# Swaps in a nanobody against ribosomal protein bL17

The target is bacterial large ribosomal subunit protein bL17.

Target sequence: MRHNKSGRKLSRKTAHRKALMSNLASALITHKKIKTTDAKAKELRRFIEPLVTYAKKGDLHSRRQVLKKINHKEIVRELFNNIGPKLSSRNGGYTRIIKLGFRDNDCAPISIIEFVDFLEDSVVKEENQ

Starting nanobody, numbered sequentially rather than by an antibody scheme: QVQLQESGGGLVQAGGSLRLSCTTSGFTSRFAMDSWFRQAPGEEREFVGAIFWGLGSTDYADSVKGRFTISRDNAKNTFYLQMNSLKTEDTAVYYCAREAIDSELHLQEVWGQGTQVTVSS

Backbone model:
Amino acid sequence: MRHNKSGRKLSRKTAHRKALMSNLASALITHKKIKTTDAKAKELRRFIEPLVTYAKKGDLHSRRQVLKKINHKEIVRELFNNIGPKLSSRNGGYTRIIKLGFRDNDCAPISIIEFVDFLEDSVVKEENQ
Amino acid sequence: QVQLQESGGGLVQAGGSLRLSCTTSGFTSRFAMDSWFRQAPGEEREFVGAIFWGLGSTDYADSVKGRFTISRDNAKNTFYLQMNSLKTEDTAVYYCAREAIDSELHLQEVWGQGTQVTVSS
């Protein structure tokens, strides 16, 4: 009797992808921007934007939903206390991807992914001269 | 520069156990994810499991869950893959990897050279 679990490769790739996205989301929430490959930036955008929508709602149900994706309480607290409220007037489009060219040693396309409005709120930086 | 080096591979009988080590040197970072992958001949490299920064939560591929355990010793800059109840299907080259955000906020991905694990029936 032979039972090949044909979904085994897909499940393994999915588990690694979810783990990496959770880790990258934690870094993005903390630093408000990160650099990575363009492919990973696009995947991270798909991962993080629903979580921002939950953070805008701010209720306990939403917090529990986000904890299923990012199992780090300090990171979830930052998302709900700072990022959600800051982006509350937006309906999607919470992040921006900026292409930077290619990495020297592997030629992968590199991009910045960042939260909007954290880096475009420029009143302070315009006035410092 | 971050460098990774695996050790502990070898030949083992089915049902046996083996412990792999991955020694890291150089750059250390918040948001590190330390992972094990494996590749059988003619197959794509597949995820085995990972250990995360902070409290050290772990995640595993379904095919190894309950048999393999990842742990970390920060004092020795080493993380481990304990493999129990080994099957012939576990025969592969095993790689360790680190994915971490550096001080310039750039995702870095570093791989070891690989160590052979052979499980005989």

All structures here are predicted, and every effect comes from comparing modelled interfaces, not from measurement.

## L105→D

Swapping binder L105 in CDR3 for aspartate is predicted to destabilize the complex severely. The leucine rests against target H31 and K33, and its backbone hydrogen-bonds to that of target K35. The mutant cannot be placed reliably on the target, so the need for a nonpolar side chain is only an inference. The starting nanobody remains the template, the best design so far.

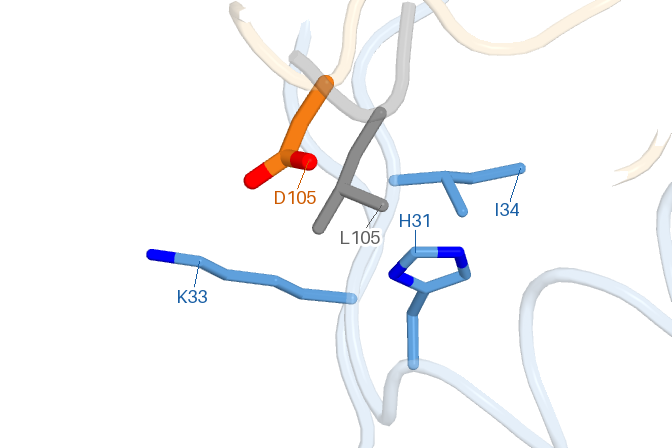
L105→D beside target H31, K33 and I34, with the old side chain gray, the new one orange and target residues blue. Each close-up shows one of several predicted models, with close polar atoms joined by dashes; the text counts only contacts that most of the models share.

## F31→D

The predicted effect of F31→D in CDR1 is strongly negative. The phenylalanine covers target S26, A27, T30 and H31, with a backbone hydrogen bond to target N23. Aspartate replaces all this with a hydrogen bond to target H31, and binder E99 loses its polar links to target H16 and K40. A small charged group probably cannot cover this helical surface as the ring does. The template keeps F31.

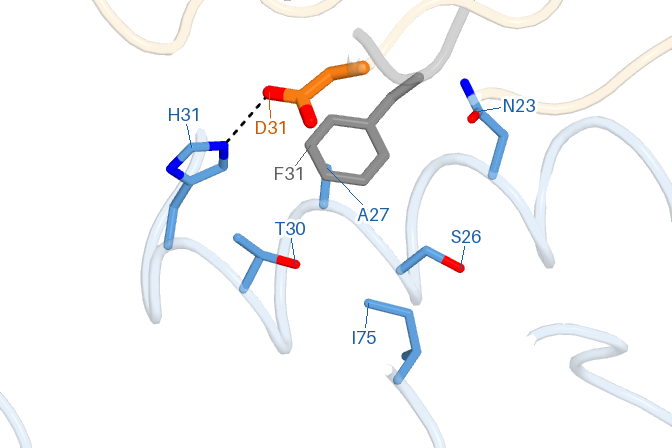
F31→D with target N23, S26, A27, T30 and H31.

## M33→L

M33→L in CDR1 is predicted to improve binding. Both side chains touch target A19 and L20, but the branched, less flexible leucine may fit this nonpolar patch better. Elsewhere, binder I101 gains contact with target I34, while binder E99 loses its salt bridge to target K40. This mutant becomes the template.

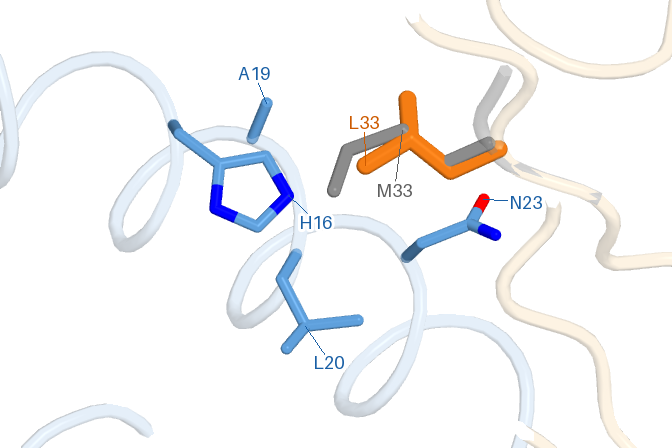
M33→L near target H16, A19, L20 and N23.

## H106→E

With H106→E in CDR3, the nanobody is predicted to bind more tightly. Glutamate keeps the histidine's contact with target K35 and adds a salt bridge to target R103. A negative charge plausibly suits these basic neighbours. The swap joins L33 in the template.

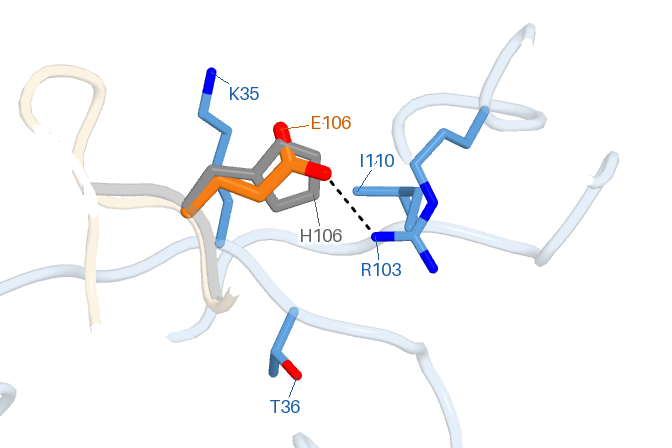
H106→E among target K35, T36, R103 and I110.

## W53→E

W53→E in CDR2 is predicted to impair binding. The tryptophan hydrogen-bonds to target N23 and lies against target H72 and I75, whereas glutamate finds no lasting partner. The nanobody also shifts, separating its framework residues F37 and F47 from target H16 and A15, respectively. Losing the large ring is a likely cause, and the swap is dropped.

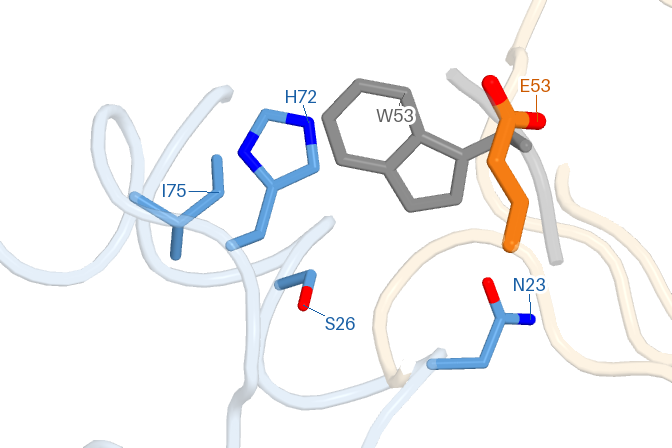
W53→E with target N23, S26, H72 and I75.

## L33→E

The L33→E mutant is predicted to bind more weakly than the template. Leucine's contacts with target A19, L20 and N23 give way to a hydrogen bond with target H16. The binder repositions, gaining polar links through D59 and E99 but losing the bond from W53 to target N23. The gains apparently do not repay the lost nonpolar packing, so L33 stays.

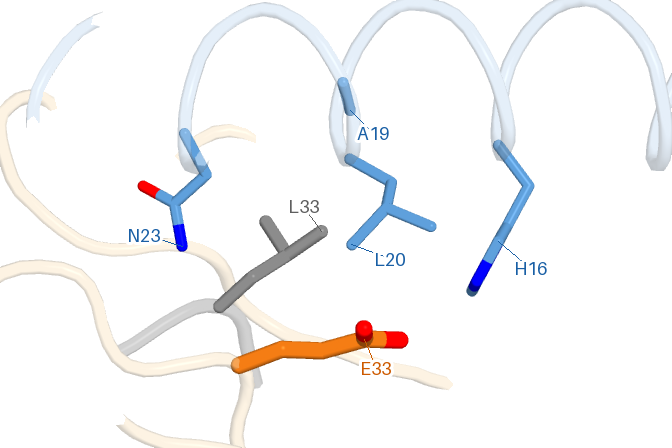
L33→E beside target H16, A19, L20 and N23.

## E106→W

For E106→W, the predicted effect is about neutral. Tryptophan still touches target K35, and it exchanges the salt bridge to target R103 for contact with target L100 and I110. Hydrophobic packing and charge pairing may be worth roughly the same here. The template retains E106.

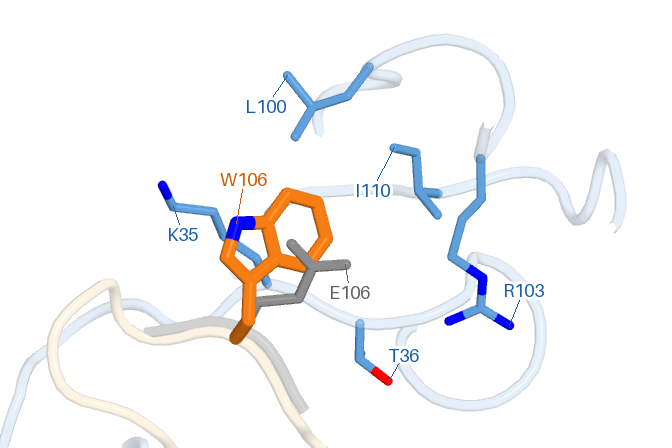
E106→W among target K35, L100, R103 and I110.

## F31→L, L33→F and E99→V

Together, F31→L, L33→F and E99→V are predicted to impair binding greatly. Of the target patch beneath binder F31, leucine reaches only T30. Binder F33 leaves target A19 and L20 to sit against N23, S26 and H72, while binder V99 keeps target L20 but cannot hydrogen-bond to H16. The whole nanobody shifts as well. No single swap can be assigned the blame, and none is kept.

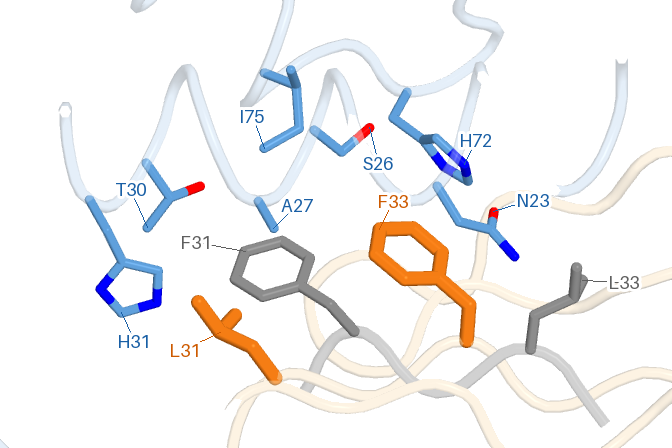
F31→L and L33→F with target N23, S26, T30 and H72.

## R30→T

R30→T in CDR1 leaves predicted binding essentially unchanged. Arginine forms a salt bridge with target E74, and threonine makes no persistent contact. The bridge seems to contribute little, as is common for charge pairs exposed to water. The template stays as it is.

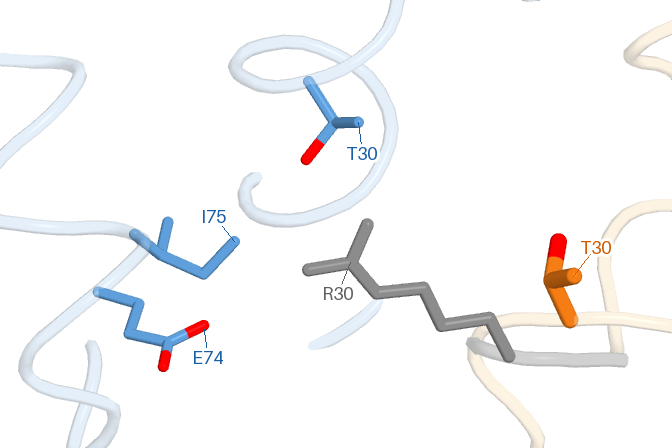
R30→T near target T30, E74 and I75.

## W53→A

W53→A is predicted to destabilize the complex markedly. Alanine loses the hydrogen bond to target N23 and the contacts with target H72 and I75, again suggesting that this template relies on the ring. The contacts do not explain why alanine fares worse than glutamate. W53 is retained.

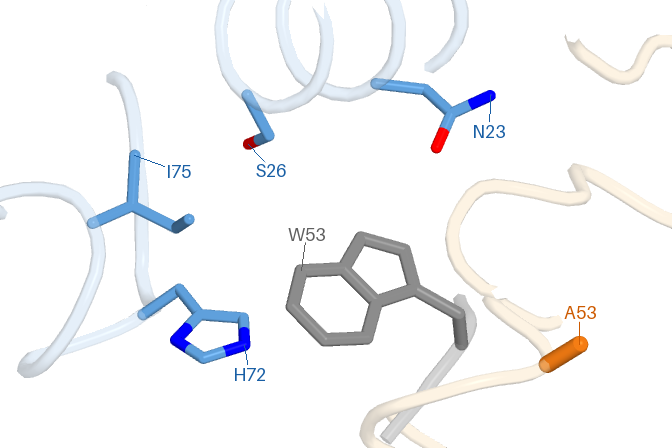
W53→A beside target N23, S26, H72 and I75.

## F52→L, G54→L and E104→R

The combined predicted effect of F52→L, G54→L and E104→R is positive. In CDR2, position 52 moves from target A19 to N23, and L54 reaches target H72 and I75, where glycine has no stable contact. In CDR3, E104 only grazes target K35, and arginine has no regular partner.

Binder W53 loses its links to target N23 and H72, but binder L55 now meets H72 and binder E99 gains a backbone hydrogen bond with N23. Added nonpolar coverage by L54 is a plausible explanation, although no mutant isolates it. All three swaps enter the template.

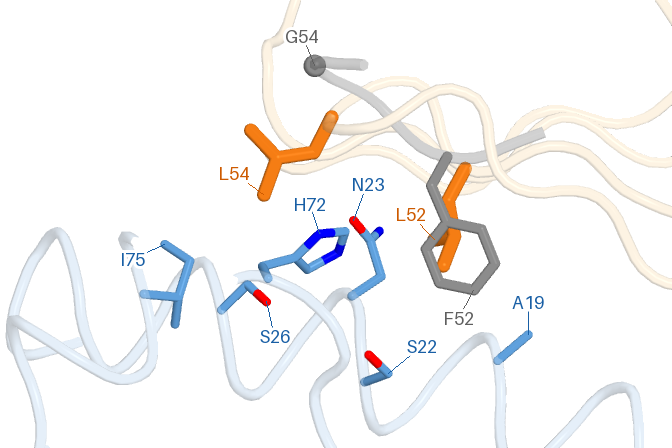
F52→L and G54→L with target A19, N23, H72 and I75.

## F31→R, L33→D and E106→D

A mutant carrying F31→R, L33→D and E106→D is predicted to bind far more weakly. In the template, F31 covers target S26, A27 and T30, L33 meets target A19 and L20, and E106 touches target K35. The mutant has no trustworthy placement, so its contacts are unknown. Charge at binder positions 31 and 33 is a reasonable suspect, given the earlier single swaps. The template is unchanged.

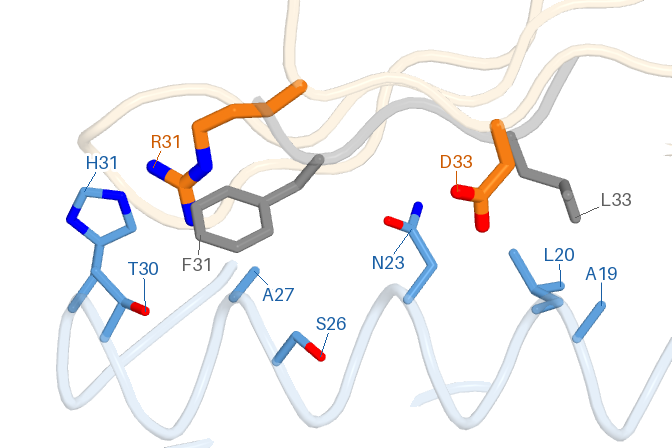
F31→R and L33→D laid onto the template's pose, near target A19, L20, S26, A27 and T30.

## F31→R, I101→V and E106→S

F31→R, I101→V and E106→S have a strongly negative predicted effect as a set. Arginine merely brushes target N23, S26 and I75, losing the ring's packing and the backbone hydrogen bond. The shorter V101 keeps target A27 and I34 but no longer reaches L24, while S106 still touches target K35. Losing binder F31 may matter most, though the swaps are not separated. All are discarded.

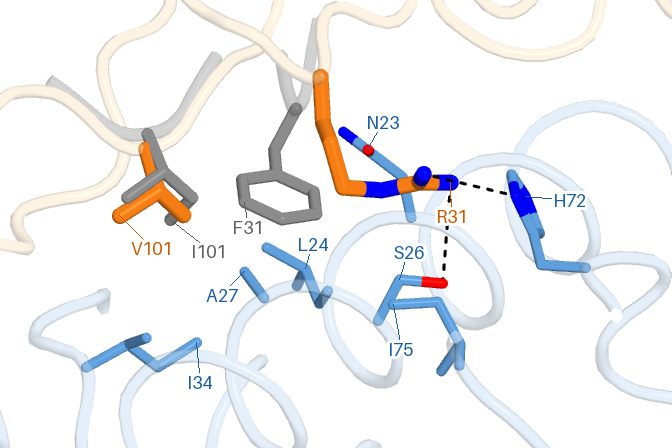
F31→R and I101→V among target N23, L24, S26, A27 and I34.

## A32→M

Predicted binding is about the same after A32→M in CDR1. Alanine and methionine both make only glancing contact with target N23, so the longer chain finds nothing new. Binder E46 and A61 lose their links to target R12 at no evident cost. The template keeps A32.

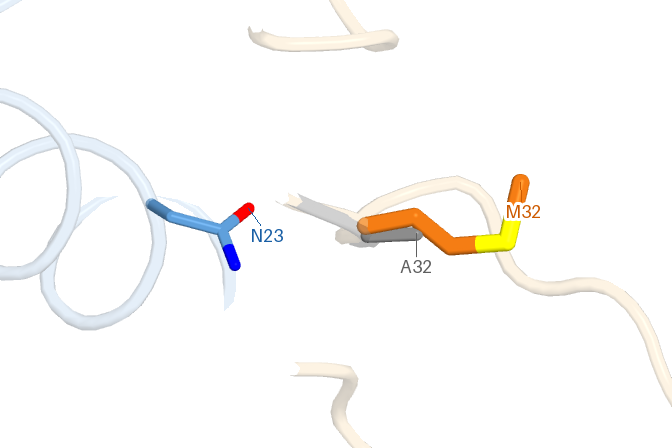
A32→M next to target N23.

## R104→A, L105→D and E106→L

The CDR3 swaps R104→A, L105→D and E106→L are predicted to destabilize the complex greatly. A104 gains a backbone hydrogen bond with target K35, and L106 maintains contact with that lysine. D105 preserves the backbone pairing but loses leucine's contacts with target H31 and K33, and binder I101 parts from target A27. Since L105→D is also very damaging alone, it is the likeliest cause. The set is not carried forward.

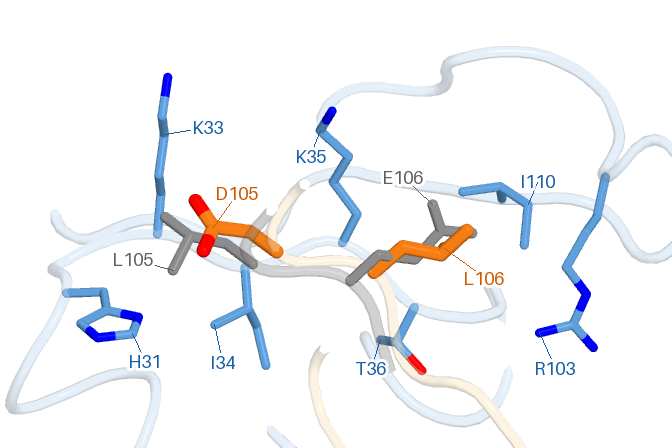
L105→D and E106→L with target H31, K33, K35 and R103.

## L55→Y

L55→Y in CDR2 is predicted neither to improve nor to impair binding appreciably. Tyrosine keeps leucine's contacts with target N71 and H72, adds target I70, and hydrogen-bonds to target S22 and the N71 backbone. The contacts do not explain why this brings no gain, though stripping water from polar groups may offset the new bonds. L55 remains.

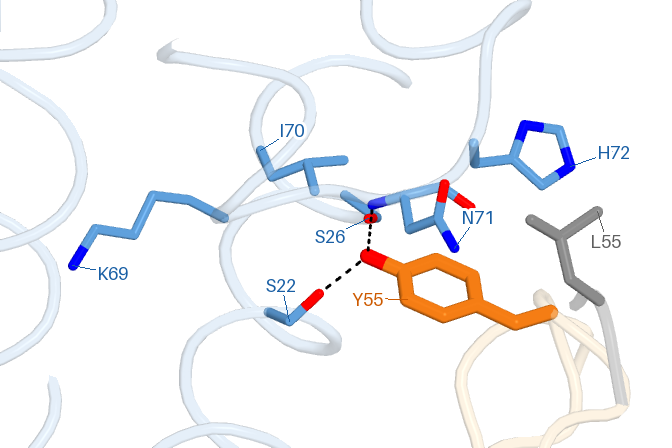
L55→Y near target S22, I70, N71 and H72.

## R104→S

The R104→S mutant is predicted to bind about as tightly as the template. Neither residue holds a consistent contact with the target, which suggests that the arginine side chain is not needed for the earlier gain from three swaps. The template keeps R104.

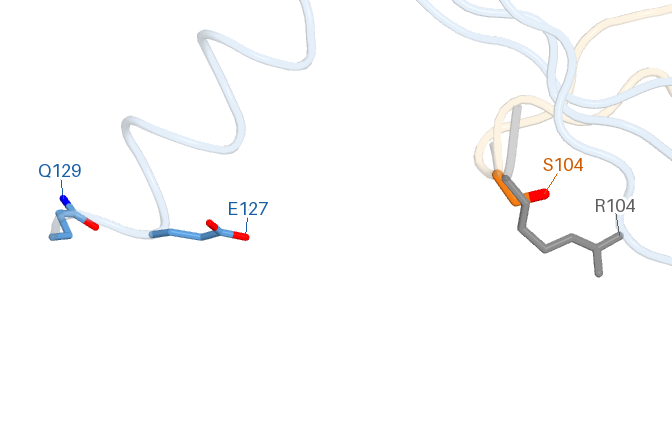
R104→S with target E127 and Q129.

## The resulting design

The best design overall carries M33→L, F52→L, G54→L, E104→R and H106→E. It is predicted to bind far more tightly than the starting nanobody, and its interface is modelled with confidence.

Final sequence: QVQLQESGGGLVQAGGSLRLSCTTSGFTSRFALDSWFRQAPGEEREFVGAILWLLGSTDYADSVKGRFTISRDNAKNTFYLQMNSLKTEDTAVYYCAREAIDSRLELQEVWGQGTQVTVSS

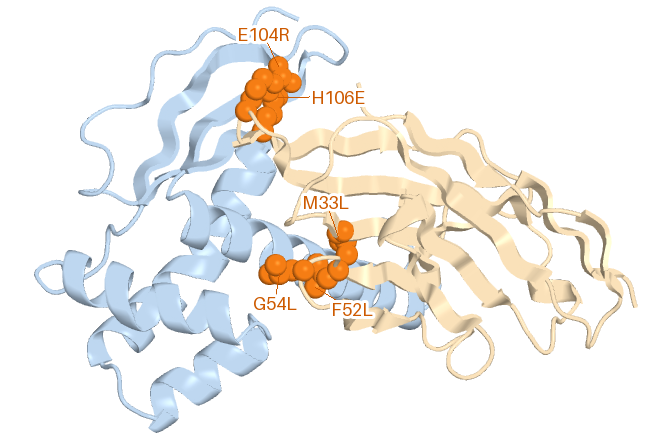
The whole final complex, with the target pale blue, the binder pale orange and side chains that differ from the start as orange spheres.

## What the predictions favor against bL17

The predictions favor nonpolar side chains against the target's helical surface: an aromatic ring at binder 31 over target S26, A27 and T30, and leucine at binder 33 on target A19 and L20. They also favor bulky hydrophobic CDR2 residues near target H72 and I75, a role filled first by W53 and finally by L54 and L55.

In CDR3, binder L105 and L107 pair with the backbone of target K35, and binder I101 lies against target L24, A27 and I34. Backbone pairing alone appears insufficient at 105, where leucine's packing is favored. Binder E99 and E109 add polar links to target H16 and K40, and framework F37 and F47 flank target H16, but none of these four is tested alone.

Binder 106 does about equally well with glutamate or tryptophan, and positions 30, 32, 55 and 104 tolerate the single swaps tried. The changes to avoid, by these predictions, are charged residues at binder 31, acidic ones at 33 or 105, and loss of CDR2 bulk, even though the target is rich in basic residues.